Side-chain swaps in a minibinder against a bacterial polyketide cyclase/dehydrase

A lysine on a proline-rich loop is the landmark of this site on the target, a bacterial polyketide cyclase/dehydrase. The site also takes in a largely hydrophobic helix and strands bearing several arginines. The binder has 65 residues and two helices.

Target sequence: MSFVLEHSVEIAAPAATVWAVLTDFDNYGQWNPFVPRASSRLEPGAPIDMDVALRGGKLRRQREFINRVDPGRAFSYSMKPAPLGLLRSVREQSVTPSGPGTCHYASHFQIDGPLSPVVSALLGKDLRRGFDEMAASLKSHAEHLAGGAKHTPLIGR

Starting binder sequence: SPLADGYTPEEEAAFRRIAAPFLDWIFSDGKGKTYAEQEAEFLEALEDFLTGFAALERARRRRLQ

In silico complex, binder last:
């Protein structure tokens, strides 16, 4: 029993630019309407602490744990395990170069277990909207940064 | 979805109230608690949710008769 949300967009910005935005957790409030605050050392086993904007704009604090990091490419995290395998989550985000100055962003979110229908019923609409808004805002923000960079040297490419 | 077909706004609100402790467990960080304490809290919240949901579903089905 699972609930899956997947999003992908092409971004007219270098993969390195998008990765830098995505992993600059201190500045999530500048662009990310779904997760306006985040903090993590971004290492396997380390926590990632987030404020998640849910129904009615209410912020819920969420602590999850980094599963893996593929620097410049992808990272994933999961909720703390529920007893008896009744509920489990995973989020993975990836950035892949797709051409000169362009990349592909993909987000995968999945909830597994017998209780996943309860969570999807309670939070499914909020999660779908939030991930949609996050992907769109990442694209807009990164493309704005890349557009400005046409008149200045790019750093970290 | 447990909230599919036939839920009134009042029934949806009741479902959300019944589920709130379960969601609170999901969003808790477990600080200051042992694994056994966290497991017991989860199972208690789950039992309360299942009891409340069964009662809500009985009332909803009676309304639809």
């Amino acid at each position: 029993m699972s609930f899956v949300l997947e999003h992908s967009v092409e971004i007219a910005a270098p993969a390195a630019t998008v990765w830098a935005v995505l992993t600059d957790f201190d500045n999530y409030g500048q662009w990310n309407p779904f997760v306006p605050r985040a903090s993590s050392r971004l290492e396997p086993g380390a926590p990632i602490d987030m404020d998640v904007a849910l129904r009615g704009g209410k912020l819920r604090r969420q602590r999850e744990f980094i599963n893996r990091v593929d620097p410049g490419r992808a990272f994933s995290y999961s909720m703390k395990p529920a007893p008896l395998g009744l509920l489990r989550s995973v989020r993975e985000q990836s950035v892949t170069p797709s051409g000169p100055g362009t990349c592909h962003y993909a987000s995968h979110f999945q909830i597994d277990g017998p209780l996943s229908p309860v969570v999807s019923a309670l939070l499914g609409k909020d999660l779908r909207r939030g991930f949609d808004e996050m992907a769109a805002s990442l694209k807009s923000h990164a493309e704005h940064l890349a557009g400005g960079a046409k008149h200045t040297p790019l750093i970290g490419r | 979805s447990p909230l599919a077909d036939g839920y009134t706004p009042e029934e949806e609100a009741a479902f959300r109230r019944i589920a709130a402790p379960f969601l609170d467990w999901i969003f808790s960080d477990g600080k200051g608690k042992t694994y056994a304490e966290q497991e017991a809290e989860f199972l208690e919240a789950l039992e309360d949710f299942l009891t409340g949901f069964a009662a809500l579903e009985r009332a909803r089905r009676r309304r639809l008769q």

All structures and effects on binding here are computed estimates, untested by experiment. Each mutant is built on and compared with the reference, meaning the best design so far, initially the starting binder. Swaps are always in the binder.

Problem 1. Binder I26, in the first helix, rests against target L87. True or false: the I26M mutant is predicted to outperform the reference.

Solution. False, it is predicted to underperform badly, and no reliable bound arrangement emerges. Methionine is also hydrophobic, so the compact, branched shape of isoleucine probably matters here.

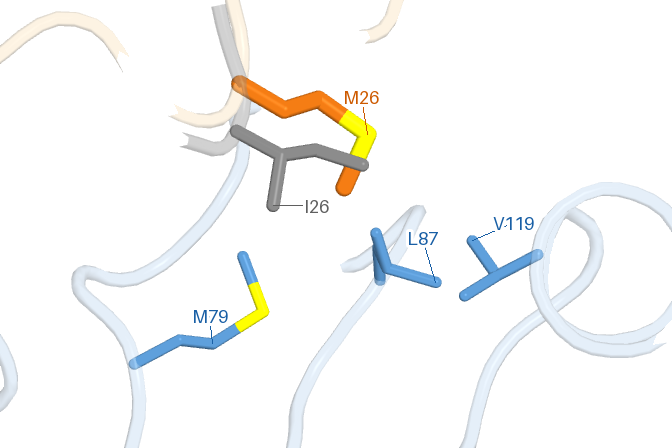
I26M overlaid on the reference pose near target M79, L87 and V119, with the old side chain gray, the new one orange and target residues blue. These views use one predicted model apiece and draw its polar contacts as dashes; the text counts only contacts that most of the models share.

Problem 2. Binder R16, in the first helix, hydrogen-bonds to the backbone of target L122 and lies against target R55, a like charge. Would R16M be expected to lose grip?

Solution. Yes, its predicted grip loosens, and its placement on the target becomes uncertain. Arginine's contacts may be worth more than relief from the repulsion.

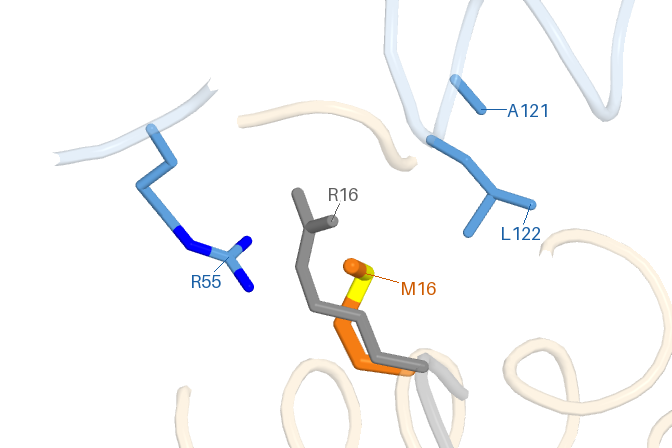
R16M with target R55, A121 and L122.

Problem 3. Binder F27, in the first helix, sits among target L54, R60, Q62 and L123. Up, down or flat: how does F27Q affect predicted binding?

Solution. Down, sharply. The mutant cannot be placed with confidence. A polar amide is presumably a poor substitute for a ring that covers two leucines.

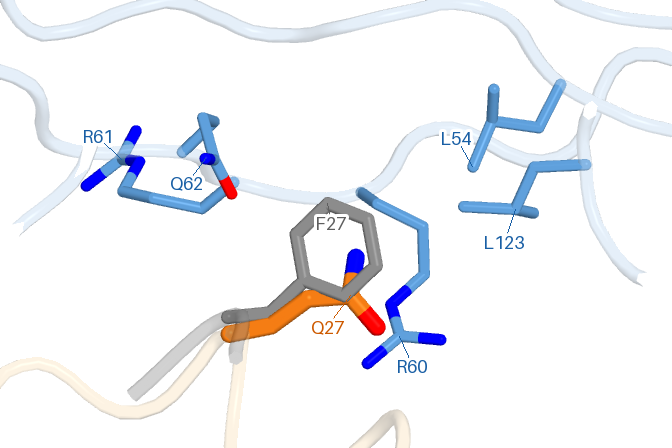
F27Q overlaid on the reference pose, with target L54, R60, Q62 and L123.

Problem 4. Binder F22, in the first helix, touches L115 and V118 on the target helix. State how F22L alters the modelled interaction.

Solution. The modelled interaction is enhanced, and F22L joins the reference. L22 makes no persistent contact with the target, so contacts do not explain the gain. Perhaps the smaller side chain lets its neighbors settle more comfortably.

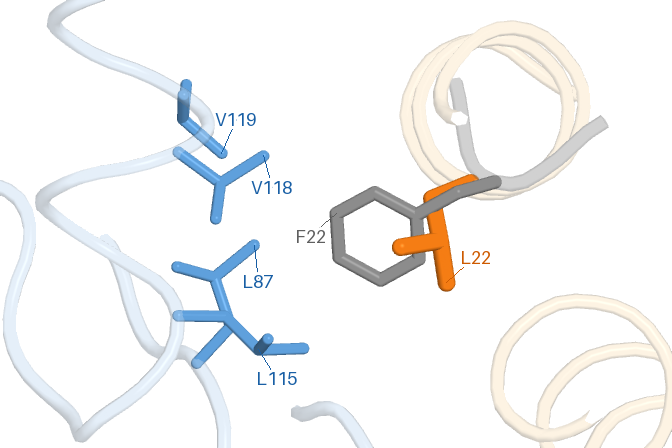
F22L with target L87, L115, V118 and V119.

Problem 5. Binder D29, in the loop between the helices, lies against target R63. What does D29W do to predicted affinity?

Solution. It lowers it greatly. W29 contacts target K80 and P83 and hydrogen-bonds to the target backbone at K80 and P81. Other contacts appear too, but binder W25 leaves target K80 and A82, and binder S28 loses its backbone hydrogen bond to K80. The bulky ring seems to displace a better arrangement.

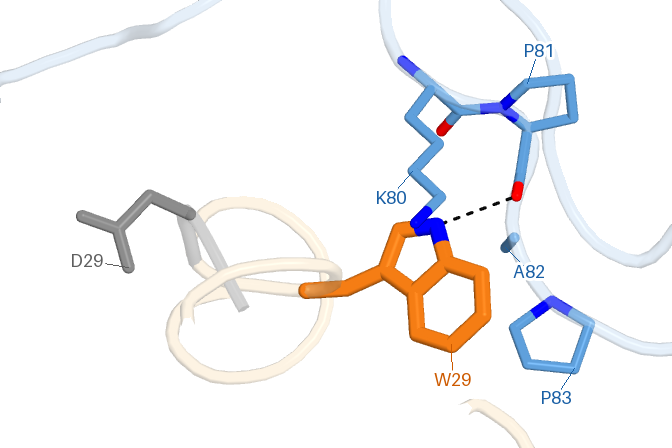
D29W with target K80, P81, A82 and P83, the reference binder overlaid on the mutant pose.

Problem 6. Binder L3, in the N-terminal loop, touches target A121. True or false: L3V is predicted to bind better than the reference.

Solution. False, the two are predicted to roughly tie, and L3 stays. Valine still reaches target A121, which suggests that either aliphatic side chain can cover this small residue.

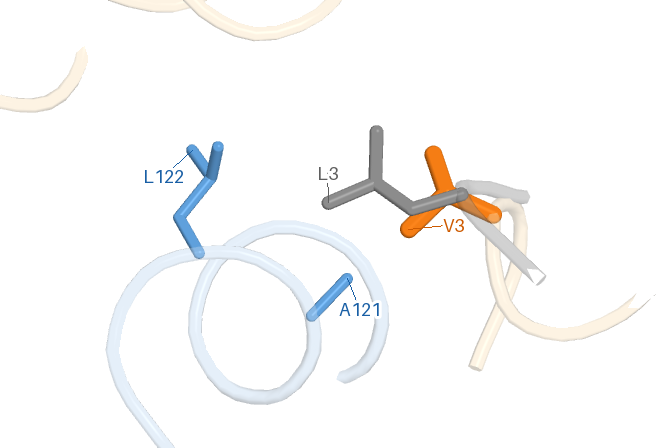
L3V with target A121 and L122.

Problem 7. Binder F42, in the second helix, nestles against target A82, P83, L86 and L115. Would F42S be expected to lose grip?

Solution. Yes, its predicted grip loosens severely, with no dependable model of the complex. Serine is probably too small and polar for this hydrophobic patch between the target's loop and helix.

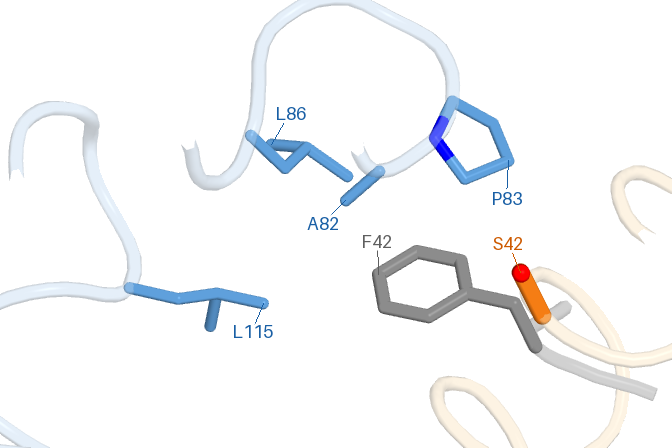
F42S overlaid on the reference pose, with target A82, P83, L86 and L115.

Problem 8. Binder F27 meets the target's strands and L123, while binder F42 meets its proline-rich loop and L115. Up, down or flat: how do F27Y and F42L together affect predicted binding?

Solution. Far down, and the binding mode is unresolved. The added hydroxyl may be hard to bury, or leucine may underfill its patch, but this mutant cannot separate the two.

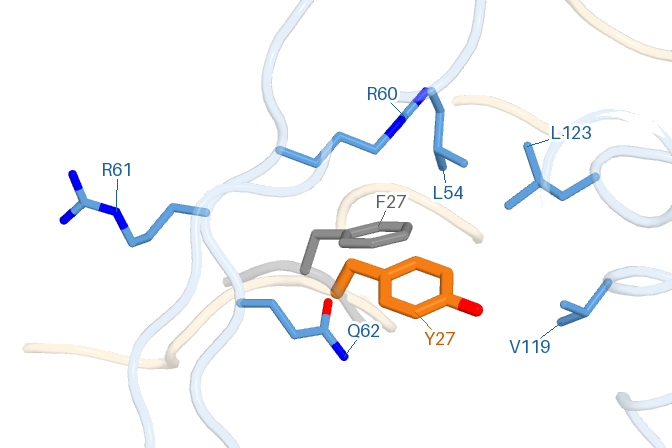
F27Y with target L54, R60, Q62 and L123.

Problem 9. Binder D24, in the first helix, forms a salt bridge with target R60. State how D24S alters the modelled interaction.

Solution. The modelled interaction is diminished. S24 holds no lasting target contact, and binder F27 loses touch with target L54. Serine is probably too short to engage the arginine, a link that may also steady the nearby ring.

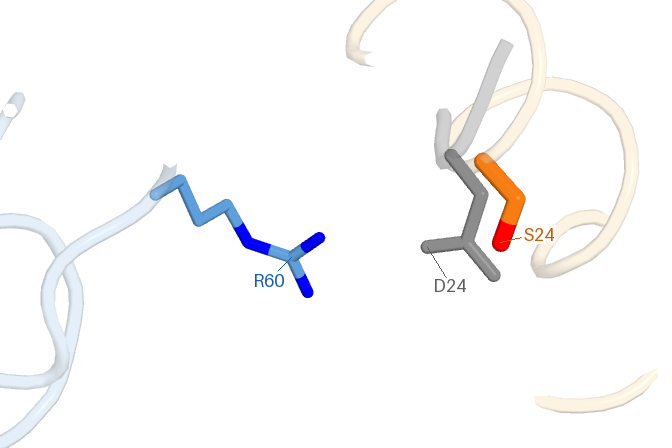
D24S with target R60.

Problem 10. The ring of binder F27 spans target L54, R60, Q62 and L123. What does F27M do to predicted affinity?

Solution. It lowers it by a wide margin. M27 keeps the strand contacts with target L54, R60 and Q62 but misses L123 on the target helix. Hydrophobicity alone appears insufficient, and the broad ring may be needed to bridge the two surfaces.

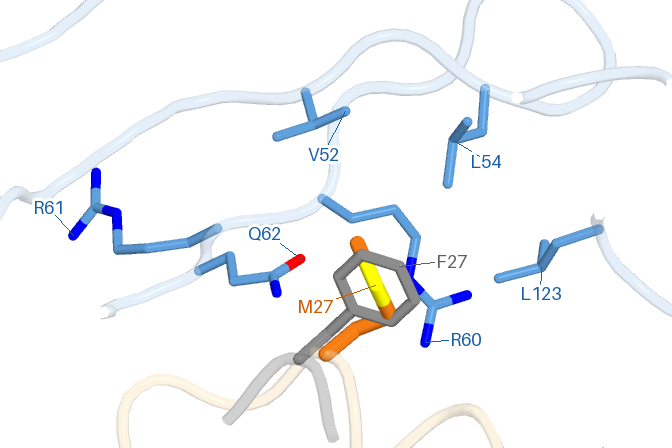
F27M with target L54, R60, Q62 and L123.

Problem 11. Binder S1 touches target A121, and binder S28, in the loop between the helices, hydrogen-bonds to target K80 through both backbone and side chain. True or false: S1E with S28A is predicted to outperform the reference.

Solution. False, it is predicted to underperform. E1 forms a backbone-to-backbone hydrogen bond with target S120, while A28 keeps only the backbone bond to target K80. The missing hydroxyl at 28 is a plausible cause, though neither swap is tested alone.

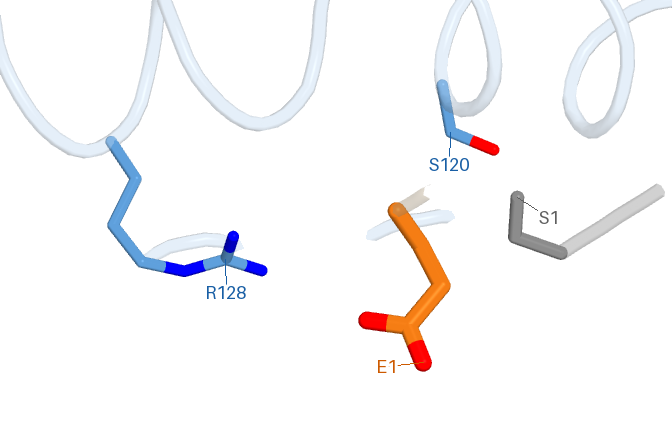
S1E with target S120 and R128, the reference binder overlaid on the mutant pose.

Problem 12. Binder A19, in the first helix, only grazes target V118 and L122. Would A19G be expected to lose grip?

Solution. No, its predicted grip tightens, and A19G is carried forward. G19 just brushes target L122, and binder F15 gains contact with target A121. Glycine usually destabilizes a helix, but removing the methyl may allow a closer fit here.

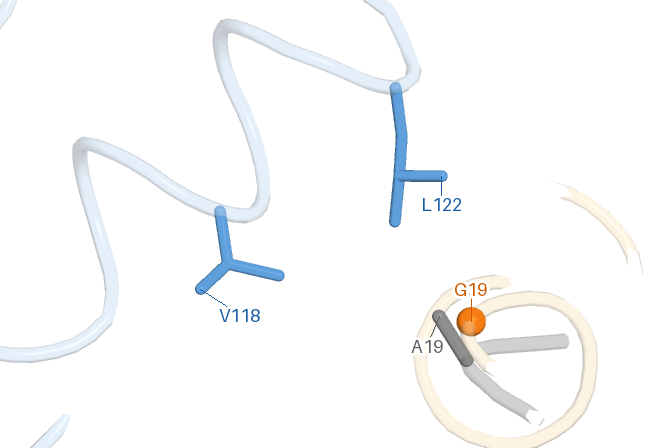
A19G with target V118 and L122.

Problem 13. Binder A4, in the N-terminal loop, has no consistent contact with the target. Up, down or flat: how does A4I affect predicted binding?

Solution. Up, and A4I enters the reference. Binder I4 and S1 lie against target A121, and binder L3 reaches target V118, although binder R16 loses its hydrogen bond to target L122. The larger hydrophobic group probably helps fasten the N-terminus to the target helix.

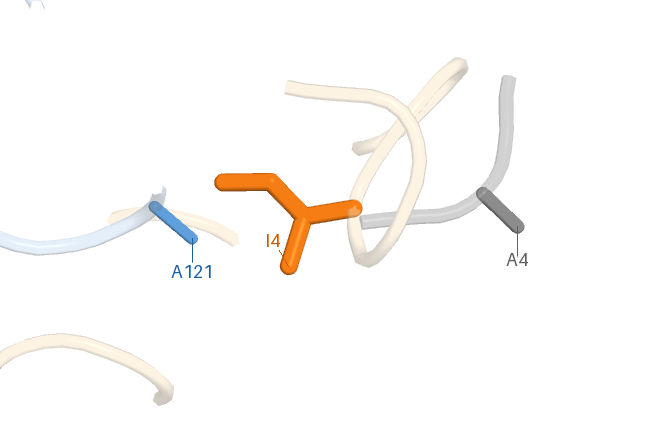
A4I with target A121.

Problem 14. Binder L46, in the second helix, leans on target L115. State how L46W alters the modelled interaction.

Solution. The modelled interaction is weakened. W46 still touches only target L115, and binder R16 regains its hydrogen bond to target L122. The contacts do not account for the loss, though the extra bulk may fit awkwardly.

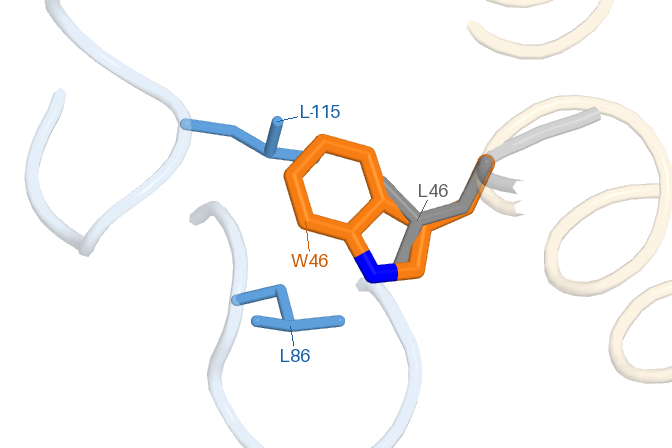
L46W with target L86 and L115.

Problem 15. In the binder's second helix, Y35 has no stable target contact and E39 rests on target P83. What do Y35Q and E39D together do to predicted affinity?

Solution. They raise it, and both pass into the reference. Q35 skims target P81, and D39 stays on target P83, which gains binder L43 as a partner and loses binder W25. The second helix may sit better against the loop, but neither swap can be credited alone.

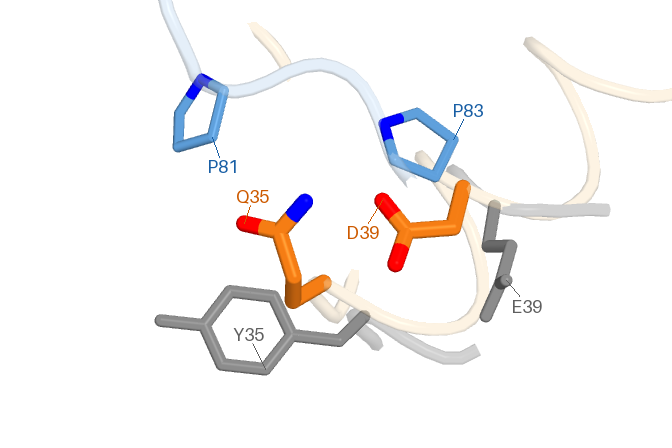
Y35Q and E39D with target P81 and P83.

Problem 16. Binder S28 holds target K80 through backbone and side-chain hydrogen bonds. True or false: S28D is predicted to outperform the reference.

Solution. False, the prediction is about even, so S28 remains. D28 keeps the backbone bond and forms a salt bridge with target K80, while binder R16 recovers its bond to target L122. The cost of stripping water from the charges may cancel any advantage over serine.

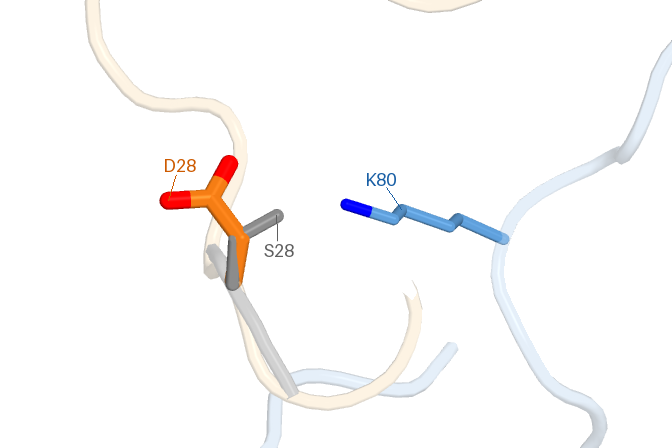
S28D with target K80.

Problem 17. Binder D24 pairs its charge with target R60. Would D24N be expected to lose grip?

Solution. No, its predicted grip is much the same, and D24 is retained. N24 hydrogen-bonds to target R60, and binder W25 picks up target M79. Set beside D24S, this suggests that reaching the arginine with a polar group matters more than carrying a charge.

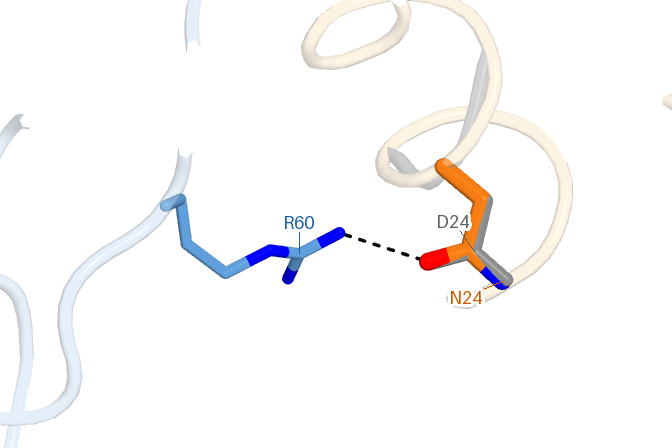
D24N with target R60.

Problem 18. In the binder's second helix, L43 touches target P83, while D48 has no regular partner on the target. Up, down or flat: how do L43F and D48I together affect predicted binding?

Solution. Essentially flat, and neither is kept. F43 covers target P83 and L84, and I48 remains without a partner. The added contact may be worth little, or the swaps may offset each other.

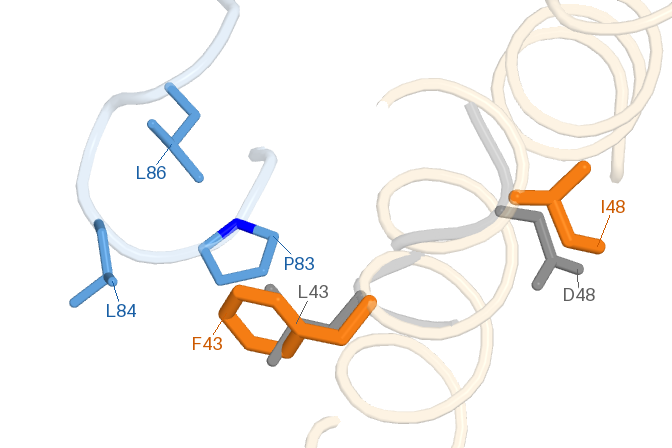
L43F and D48I with target P83, L84 and L86.

The best design overall carries F22L, A19G, A4I, Y35Q and E39D. It is predicted to bind far better than the start, and its interface is modelled with confidence.

Final binder sequence: SPLIDGYTPEEEAAFRRIGAPLLDWIFSDGKGKTQAEQDAEFLEALEDFLTGFAALERARRRRLQ

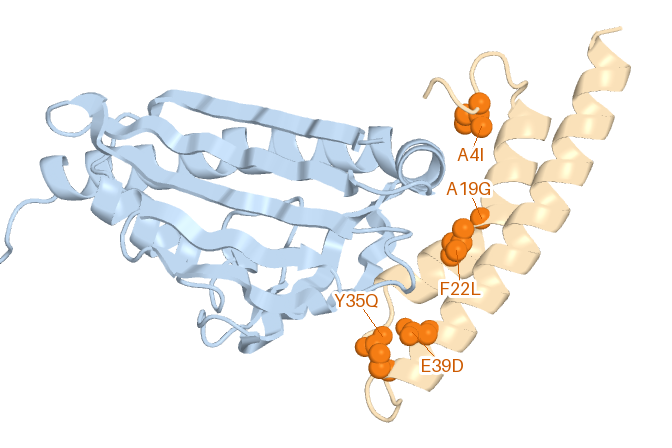
The final complex, with the target pale blue, the binder pale orange and side chains that differ from the start as orange spheres.

The predictions favor a closely fitted hydrophobic core: binder F27 bridging the target's strands and L123, branched I26 against target L87, and F42 across target A82, P83, L86 and L115. Around it, they favor aspartate or asparagine at binder position 24 for target R60, serine or aspartate at 28 for target K80, and arginine over methionine at 16.

Facing the target helix, the models prefer the smaller glycine at binder position 19 and leucine at 22, with leucine or valine at 3 and isoleucine at 4 covering target A121. Near the target's prolines, they prefer binder Q35 and D39 as a pair. They argue against methionine at 26 or 27, polar replacements at 27 or 42, serine at 24, and tryptophan at 29 or 46.